Side-chain swaps in a minibinder against a fungal thioesterase domain

The target was a thioesterase domain-containing protein from leotiomyceta.

Target sequence: MSSELQQVLKVWDRIKANSPIYAFLLSDVYIYEAKTGVFHARLQVAPHHLNSKGTLHGVFSACVTDWAGGLAIATHGHDSTGVSTDIHVNYLSTATTGDWLEIEGRADKVGRTLSFTTVTISKKTESGQSVVAKGSHTKFLKTK

Starting binder sequence: SDFPSDEAALTALQDLIVQLADDMLGGTIRFTTPDPEEREAMRRAHVRRFGDPPKVGNVTVIFD

Co-folded model of the target and the binder:
Amino acid sequence: MSSELQQVLKVWDRIKANSPIYAFLLSDVYIYEAKTGVFHARLQVAPHHLNSKGTLHGVFSACVTDWAGGLAIATHGHDSTGVSTDIHVNYLSTATTGDWLEIEGRADKVGRTLSFTTVTISKKTESGQSVVAKGSHTKFLKTK
Amino acid sequence: SDFPSDEAALTALQDLIVQLADDMLGGTIRFTTPDPEEREAMRRAHVRRFGDPPKVGNVTVIFD
Repeated sequence: MSSELQQVLKVWDRIKANSPIYAFLLSDVYIYEAKTGVFHARLQVAPHHLNSKGTLHGVFSACVTDWAGGLAIATHGHDSTGVSTDIHVNYLSTATTGDWLEIEGRADKVGRTLSFTTVTISKKTESGQSVVAKGSHTKFLKTK
Repeated sequence: SDFPSDEAALTALQDLIVQLADDMLGGTIRFTTPDPEEREAMRRAHVRRFGDPPKVGNVTVIFD
């Protein structure tokens, strides 16, 4: 297990314990890889992730966008996840029960005071994979 | 547990928005979807709970 993955898991354990919405939506997430600037996770879609039409609810992708920003920063060794200044979620396609989601969180820039992160949520299809949502997340965290 | 109705799911999104806004330094939360029915449903639920204009605290919330 990389030191980056150990740090991401440490931060995840802490923030999960303090967030009912993270616990509700993301308790089954499996974070399996991290290196400086990027982490990878997967999650199987369950009924509690869906809207009444039987497709992945917008709250899931919004929650993941918020969540991944802090964990992407953790790949740089930071314990704090900072405070957010901008969050943008683009809903690109759908998913349903049983689909396996791949989540990639990136710290595209970790500046002295601002960090710029992105997340991509994808699912496997017969033709390869399809992007379900993309998010961007700007965080303020003063670094030394 | 699941989201058995659109109302419960929209409430969960609104609760997330409140939680985010409490931790934000002003700024913007933007949700972009090509589905006009989903966009309007999210926007109406937001306005019903928080009013118009679409702000929660010092945070602007946009559905487009």

All structures and outcomes described here came from computation, so they are plausible predictions that no measurement has confirmed.

The first variant changed the binder's S to N at position 1 and M to T at position 24. S1 had no stable contact, while the loop residue M24 lay against the target's S84 and T85. The variant ranked far lower than the starting design, which remained the baseline. It could not be placed reliably on the target. Short, branched threonine may lack the reach of methionine, though the swaps were not tested apart.

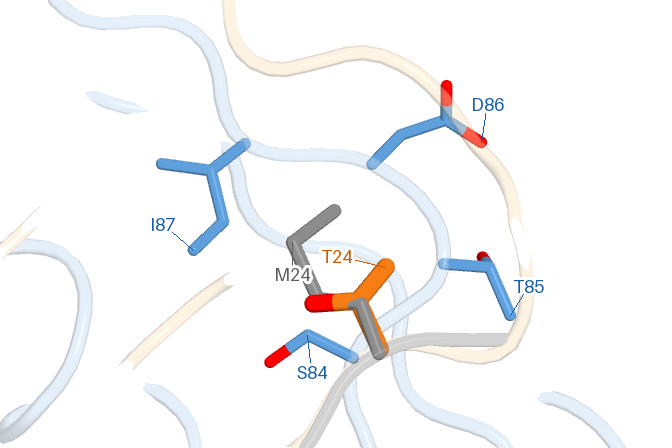
M to T at position 24 near target residues S84 to I87, with the old side chain gray, the new one orange and the target blue. Dashes in these pictures mark polar contacts in a single prediction; a bond that most other predictions lack is treated as absent in the text.

Next came A to I at position 9, L to H at position 20 and E to I at position 37. In the binder's first helix, A9 rested on target H57, and L20 on target D66 and I87. In the second helix, E37 formed a salt bridge with target K53. The combination was predicted to be strongly deleterious and was dropped. Its binding mode was uncertain. Added bulk at 9, a polar ring at 20 and the lost charge at 37 were all possible causes.

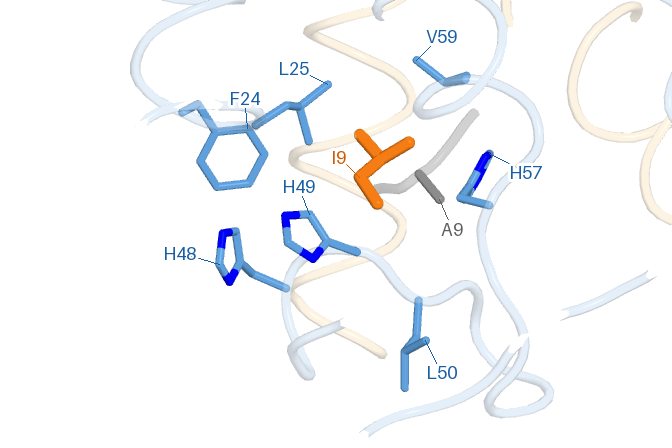
A to I at position 9, with target residues including F24, H57 and V59.

Another variant combined D to N at position 2, L to P at position 25 and I to F at position 29. D2 had no lasting contact, and I29, in the binder's first strand, only grazed target I87. The binder's L25 lay against target V83 and F140 and made a backbone hydrogen bond with S84. This variant was superior by the score and became the baseline. F29 now sat against I87, which the binder's L20 no longer did, and N2 brushed target F24 and H48. P25, which has no backbone NH, kept just a light touch on V83. Fuller packing at 29 may have outweighed the losses, but no swap could be credited alone.

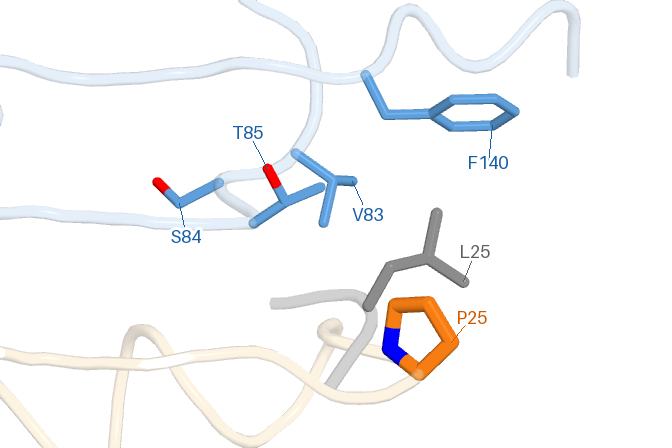
L to P at position 25, with target V83, S84, T85 and F140.

On this baseline, N to Q at position 2 was paired with L to Y at position 13. N2 had only its faint contacts with target F24 and H48, whereas the helical L13 leaned on target V59. The pair ranked far lower and was discarded. No dependable complex emerged, perhaps because tyrosine's large ring and hydroxyl suited the spot beside valine poorly.

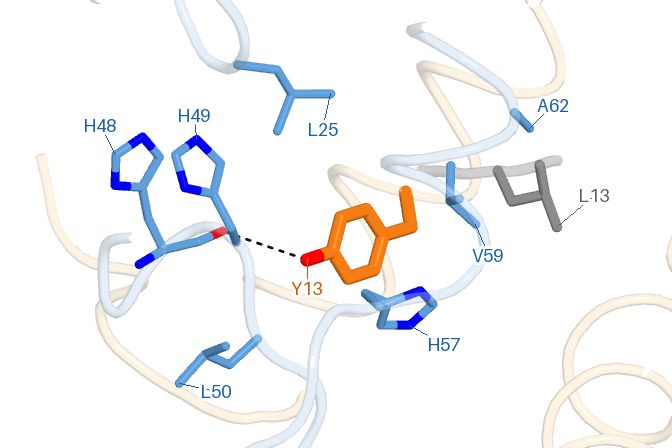
L to Y at position 13, with target residues including H57, V59 and A62.

The following swaps were L to Q at position 10, T to W at position 28 and F to V at position 31. L10 skimmed target H57. In the binder's strand, T28 made backbone hydrogen bonds with target T85 and I87, and F31 lay on V89 and Y91. By the score the variant was greatly inferior, and the baseline stood. W28 kept the backbone bonds and added packing and a hydrogen bond with target D86, while the binder's T32 gained contact with H88. However, Q10 held no contact, V31 reached only Y91, and the binder's F3 left target F24. Lost hydrophobic coverage may have cost more than the additions supplied.

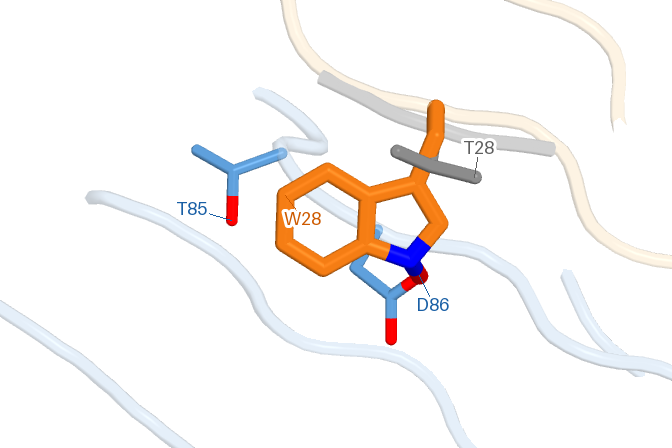
T to W at position 28, with target T85 and D86.

A further variant changed A to N at position 12, G to Y at position 27 and T to I at position 28. A12 lightly touched target I21 and V59, G27 lightly touched T85 and D86, and T28 paired with the target backbone. The set was predicted to be highly deleterious and was not kept. The model found no convincing placement. Glycine permits backbone angles that tyrosine disfavors, so the loop entering the strand may have been strained, although the other swaps could also have been responsible.

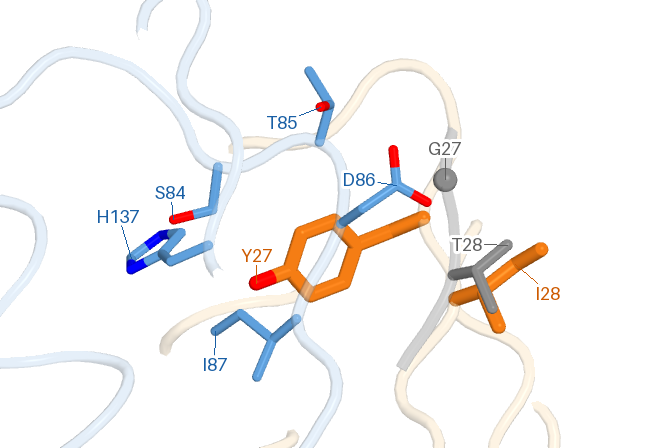
T to I at position 28 and G to Y at position 27, with target residues including T85, D86 and I87.

D to L at position 6 was tried alone. This loop aspartate hydrogen-bonded to both the backbone and the side chain of target S52. The variant ranked far below the baseline and was set aside. L6 formed no lasting contact. Leucine resembles aspartate in size but its side chain cannot accept hydrogen bonds, which suggests that this site depended on polar chemistry.

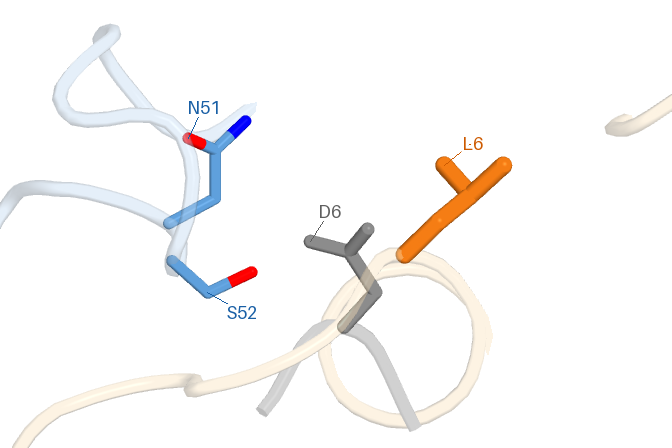
D to L at position 6, with target N51 and S52.

Then came A to L at position 9, D to K at position 23 and E to D at position 37. A9 rested on target H57 and D23 on target V83, while E37 had no stable partner in this baseline. The result was much inferior by the score, so the baseline was retained. L9 spread across target F24, H57 and V59, K23 stayed on V83, and D37 just reached K53. The binder's D6 gained contact with target N51, but its L16 lost A62. The larger residue at 9 may have shifted the helix, though the charge reversal at 23 offered another explanation.

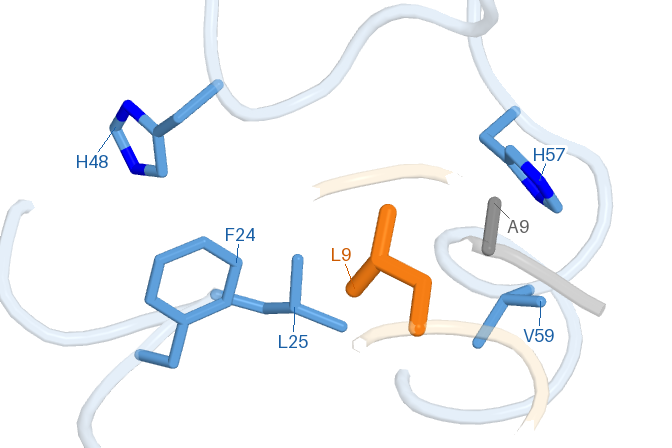
A to L at position 9, with target residues including F24, H57 and V59.

The next variant carried M to R at position 24, R to L at position 30 and P to F at position 34. M24 covered target S84 and T85, and P34 grazed Y91. R30 made backbone hydrogen bonds with target I87 and V89 and lay along H88. The variant ranked much lower and was abandoned. Without a trustworthy structure the cause stayed open, although both swaps tried at 24 had replaced methionine with something more polar.

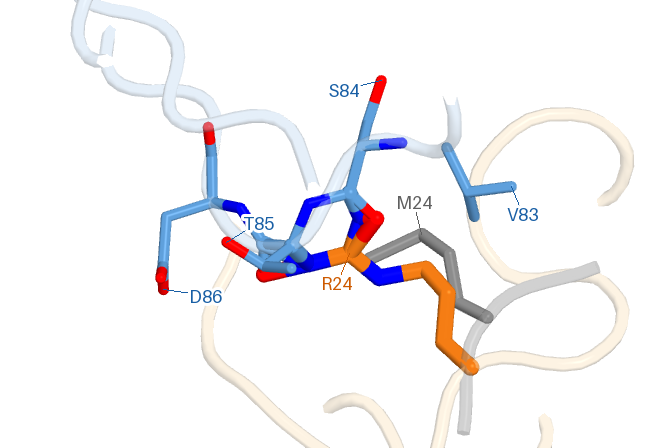
M to R at position 24, with target residues V83 to D86.

R to K at position 30 was tested singly, at the same strand residue that paired with target I87 and V89 and lay along H88. It was predicted to be deleterious, and arginine stayed. Lysine preserved the charge and all of those contacts, so they did not explain the decline. Arginine's flat guanidinium group may simply suit a histidine ring better.

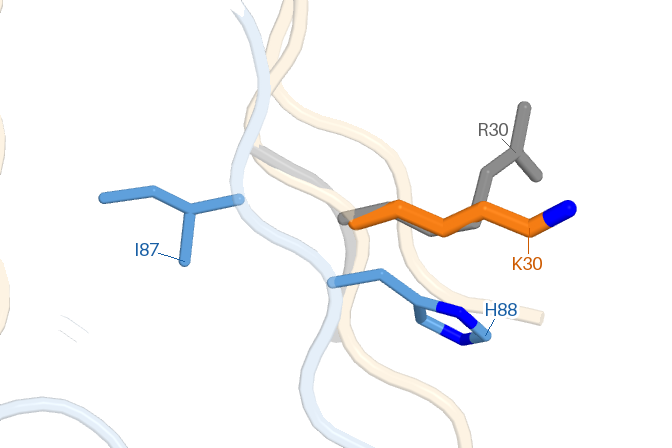
R to K at position 30, with target I87 and H88.

D to S at position 6 was then combined with P to Y at position 25. D6 held its hydrogen bonds to target S52, and P25 lightly met target V83. This variant was far inferior by the score and was not adopted. Its position on the target was unresolved. As with leucine, loss of the carboxylate at 6 was a likely factor, though the tyrosine may have contributed.

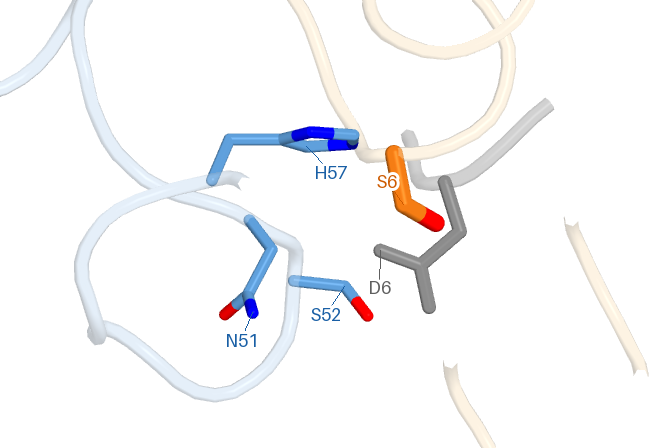
D to S at position 6, with target N51, S52 and H57.

Two swaps in the binder's strand followed, F to L at position 29 and T to S at position 32. F29 sat against target I87. T32 made backbone hydrogen bonds with target V89 and Y91, hydrogen-bonded to H88 and lay against N90. The pair was predicted to be beneficial and formed the new baseline. Both new residues kept their predecessors' contacts. The binder's L20 regained target I87, while its L16 lost I21. The smaller leucine may have let helix and strand share I87, but the swaps were not separated.

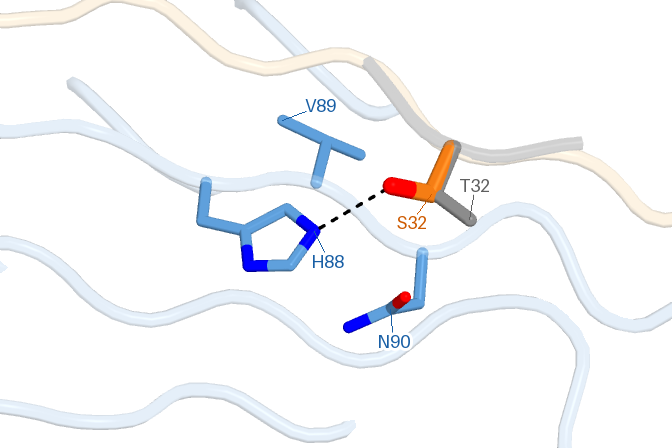
T to S at position 32, with target H88, V89 and N90.

L to W at position 29 then altered only the leucine resting on target I87. The variant ranked far lower, and leucine was kept. W29 reached target D66 as well as I87, but the binder's L20 lost I87, and its L16 exchanged target A62 for I21. Since L20 had also lacked I87 when phenylalanine occupied position 29, large rings here probably crowded the helix.

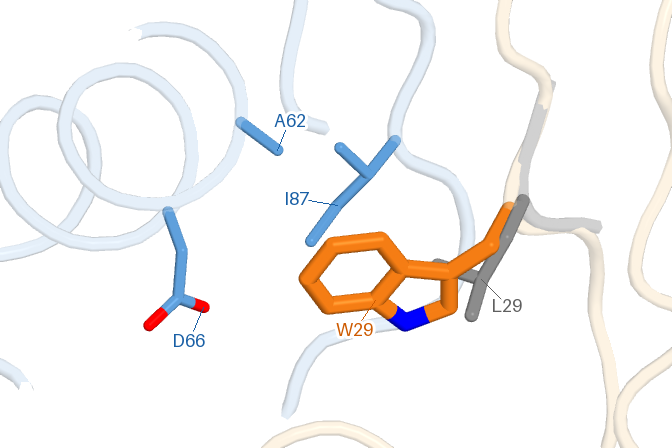
L to W at position 29, with target A62, D66 and I87.

P to A at position 4 changed a loop residue that only brushed target S52. The swap was superior by the score and entered the baseline. A4 made no stable contact, so its own contacts did not account for the gain. Removing proline's ring may have freed the binder's N-terminal segment to settle more favorably.

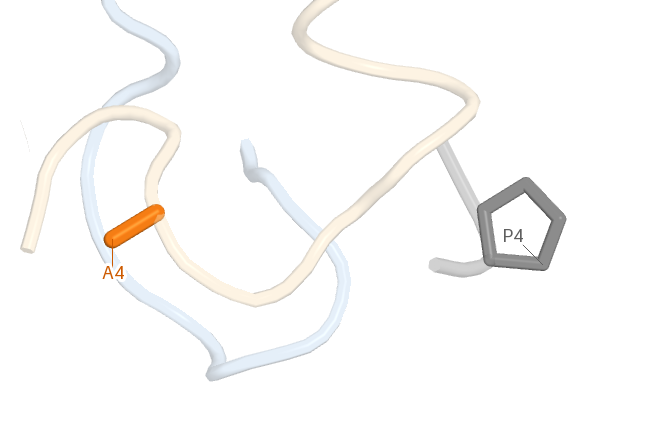
P to A at position 4, with the old binder laid onto the new pose and no target residue close enough to be drawn.

Another variant joined F to M at position 31 with S to G at position 32. F31 lay on target V89 and Y91, and S32 paired with their backbone while contacting H88 and N90. The prediction was strongly deleterious, and both swaps were rejected. No credible complex was obtained. Losing the aromatic ring and introducing flexible glycine could each have loosened the strand.

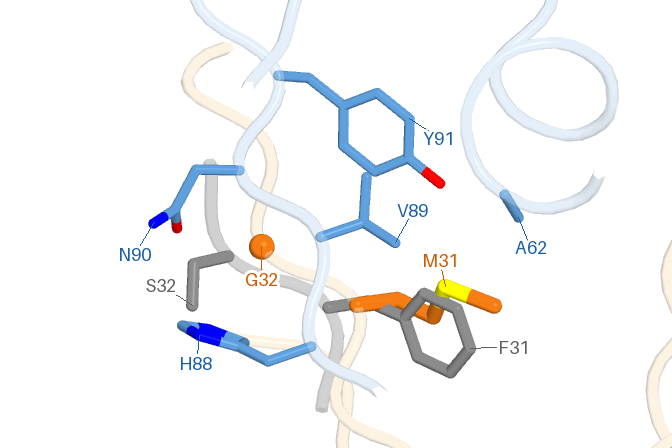
S to G at position 32 and F to M at position 31, with target A62 and residues H88 to Y91.

S to E at position 5 was tried with P to L at position 25. S5 had no stable contact, and P25 now rested on target V83. The variant was predicted to be neutral, leaving the baseline unchanged. E5 found no partner, while L25 recovered the backbone hydrogen bond with target S84 and the contact with F140. These may merely have offset the lost contact with V83, unless the glutamate masked a gain.

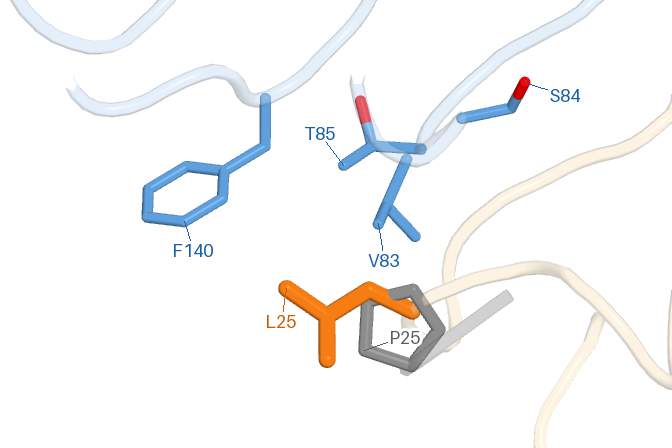
P to L at position 25, with target V83, S84, T85 and F140.

The best design was therefore the one that introduced A4, also carrying N2, P25, L29 and S32. It ranked far higher than the start and had a confidently predicted interface.

Final binder sequence: SNFASDEAALTALQDLIVQLADDMPGGTLRFSTPDPEEREAMRRAHVRRFGDPPKVGNVTVIFD

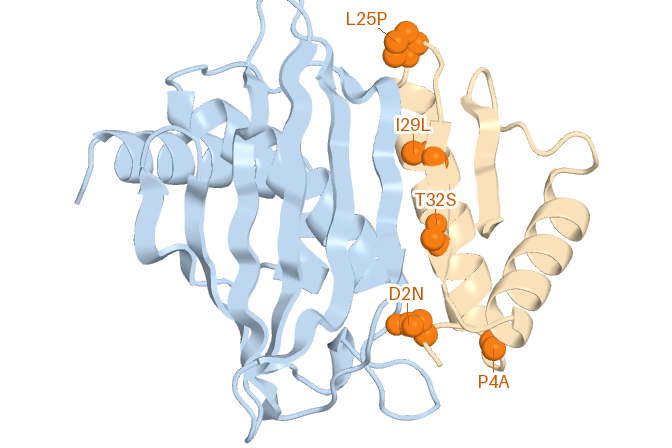
The whole final complex, with the target pale blue, the binder pale orange and side chains that differ from the start as orange spheres.

For this target, the predictions favored a binder strand at positions 28 to 32, paired through its backbone with target T85, I87, V89 and Y91. Along it they preferred a medium-sized aliphatic residue at 29 against I87, arginine at 30 beside H88, phenylalanine at 31 over V89 and Y91, and a small hydroxyl side chain at 32. The binder's helix contributed a small A9 on target H57, L16 on A62, and L20 on D66 and I87. In the following loop, M24 covered target S84 and T85, and position 25 accepted proline or leucine.

At the N-terminus, the predictions favored aspartate at 6 to hydrogen-bond with target S52, and alanine over proline at 4. In the final model, the binder's S1 and N2 hydrogen-bonded through their backbone to target N51, and also to T55 and G58 respectively, while F3 lay on H57, G58 and Y91.

The clearest things to avoid were a hydrophobic residue at binder position 6, tryptophan at 29 and lysine at 30. Larger residues at 9 or 13, polar ones at 20 or 24, and loss of the ring at 31 were also disfavored, though only in combination with other swaps. Extra contacts did not reliably improve the predicted fit when existing ones were lost in exchange.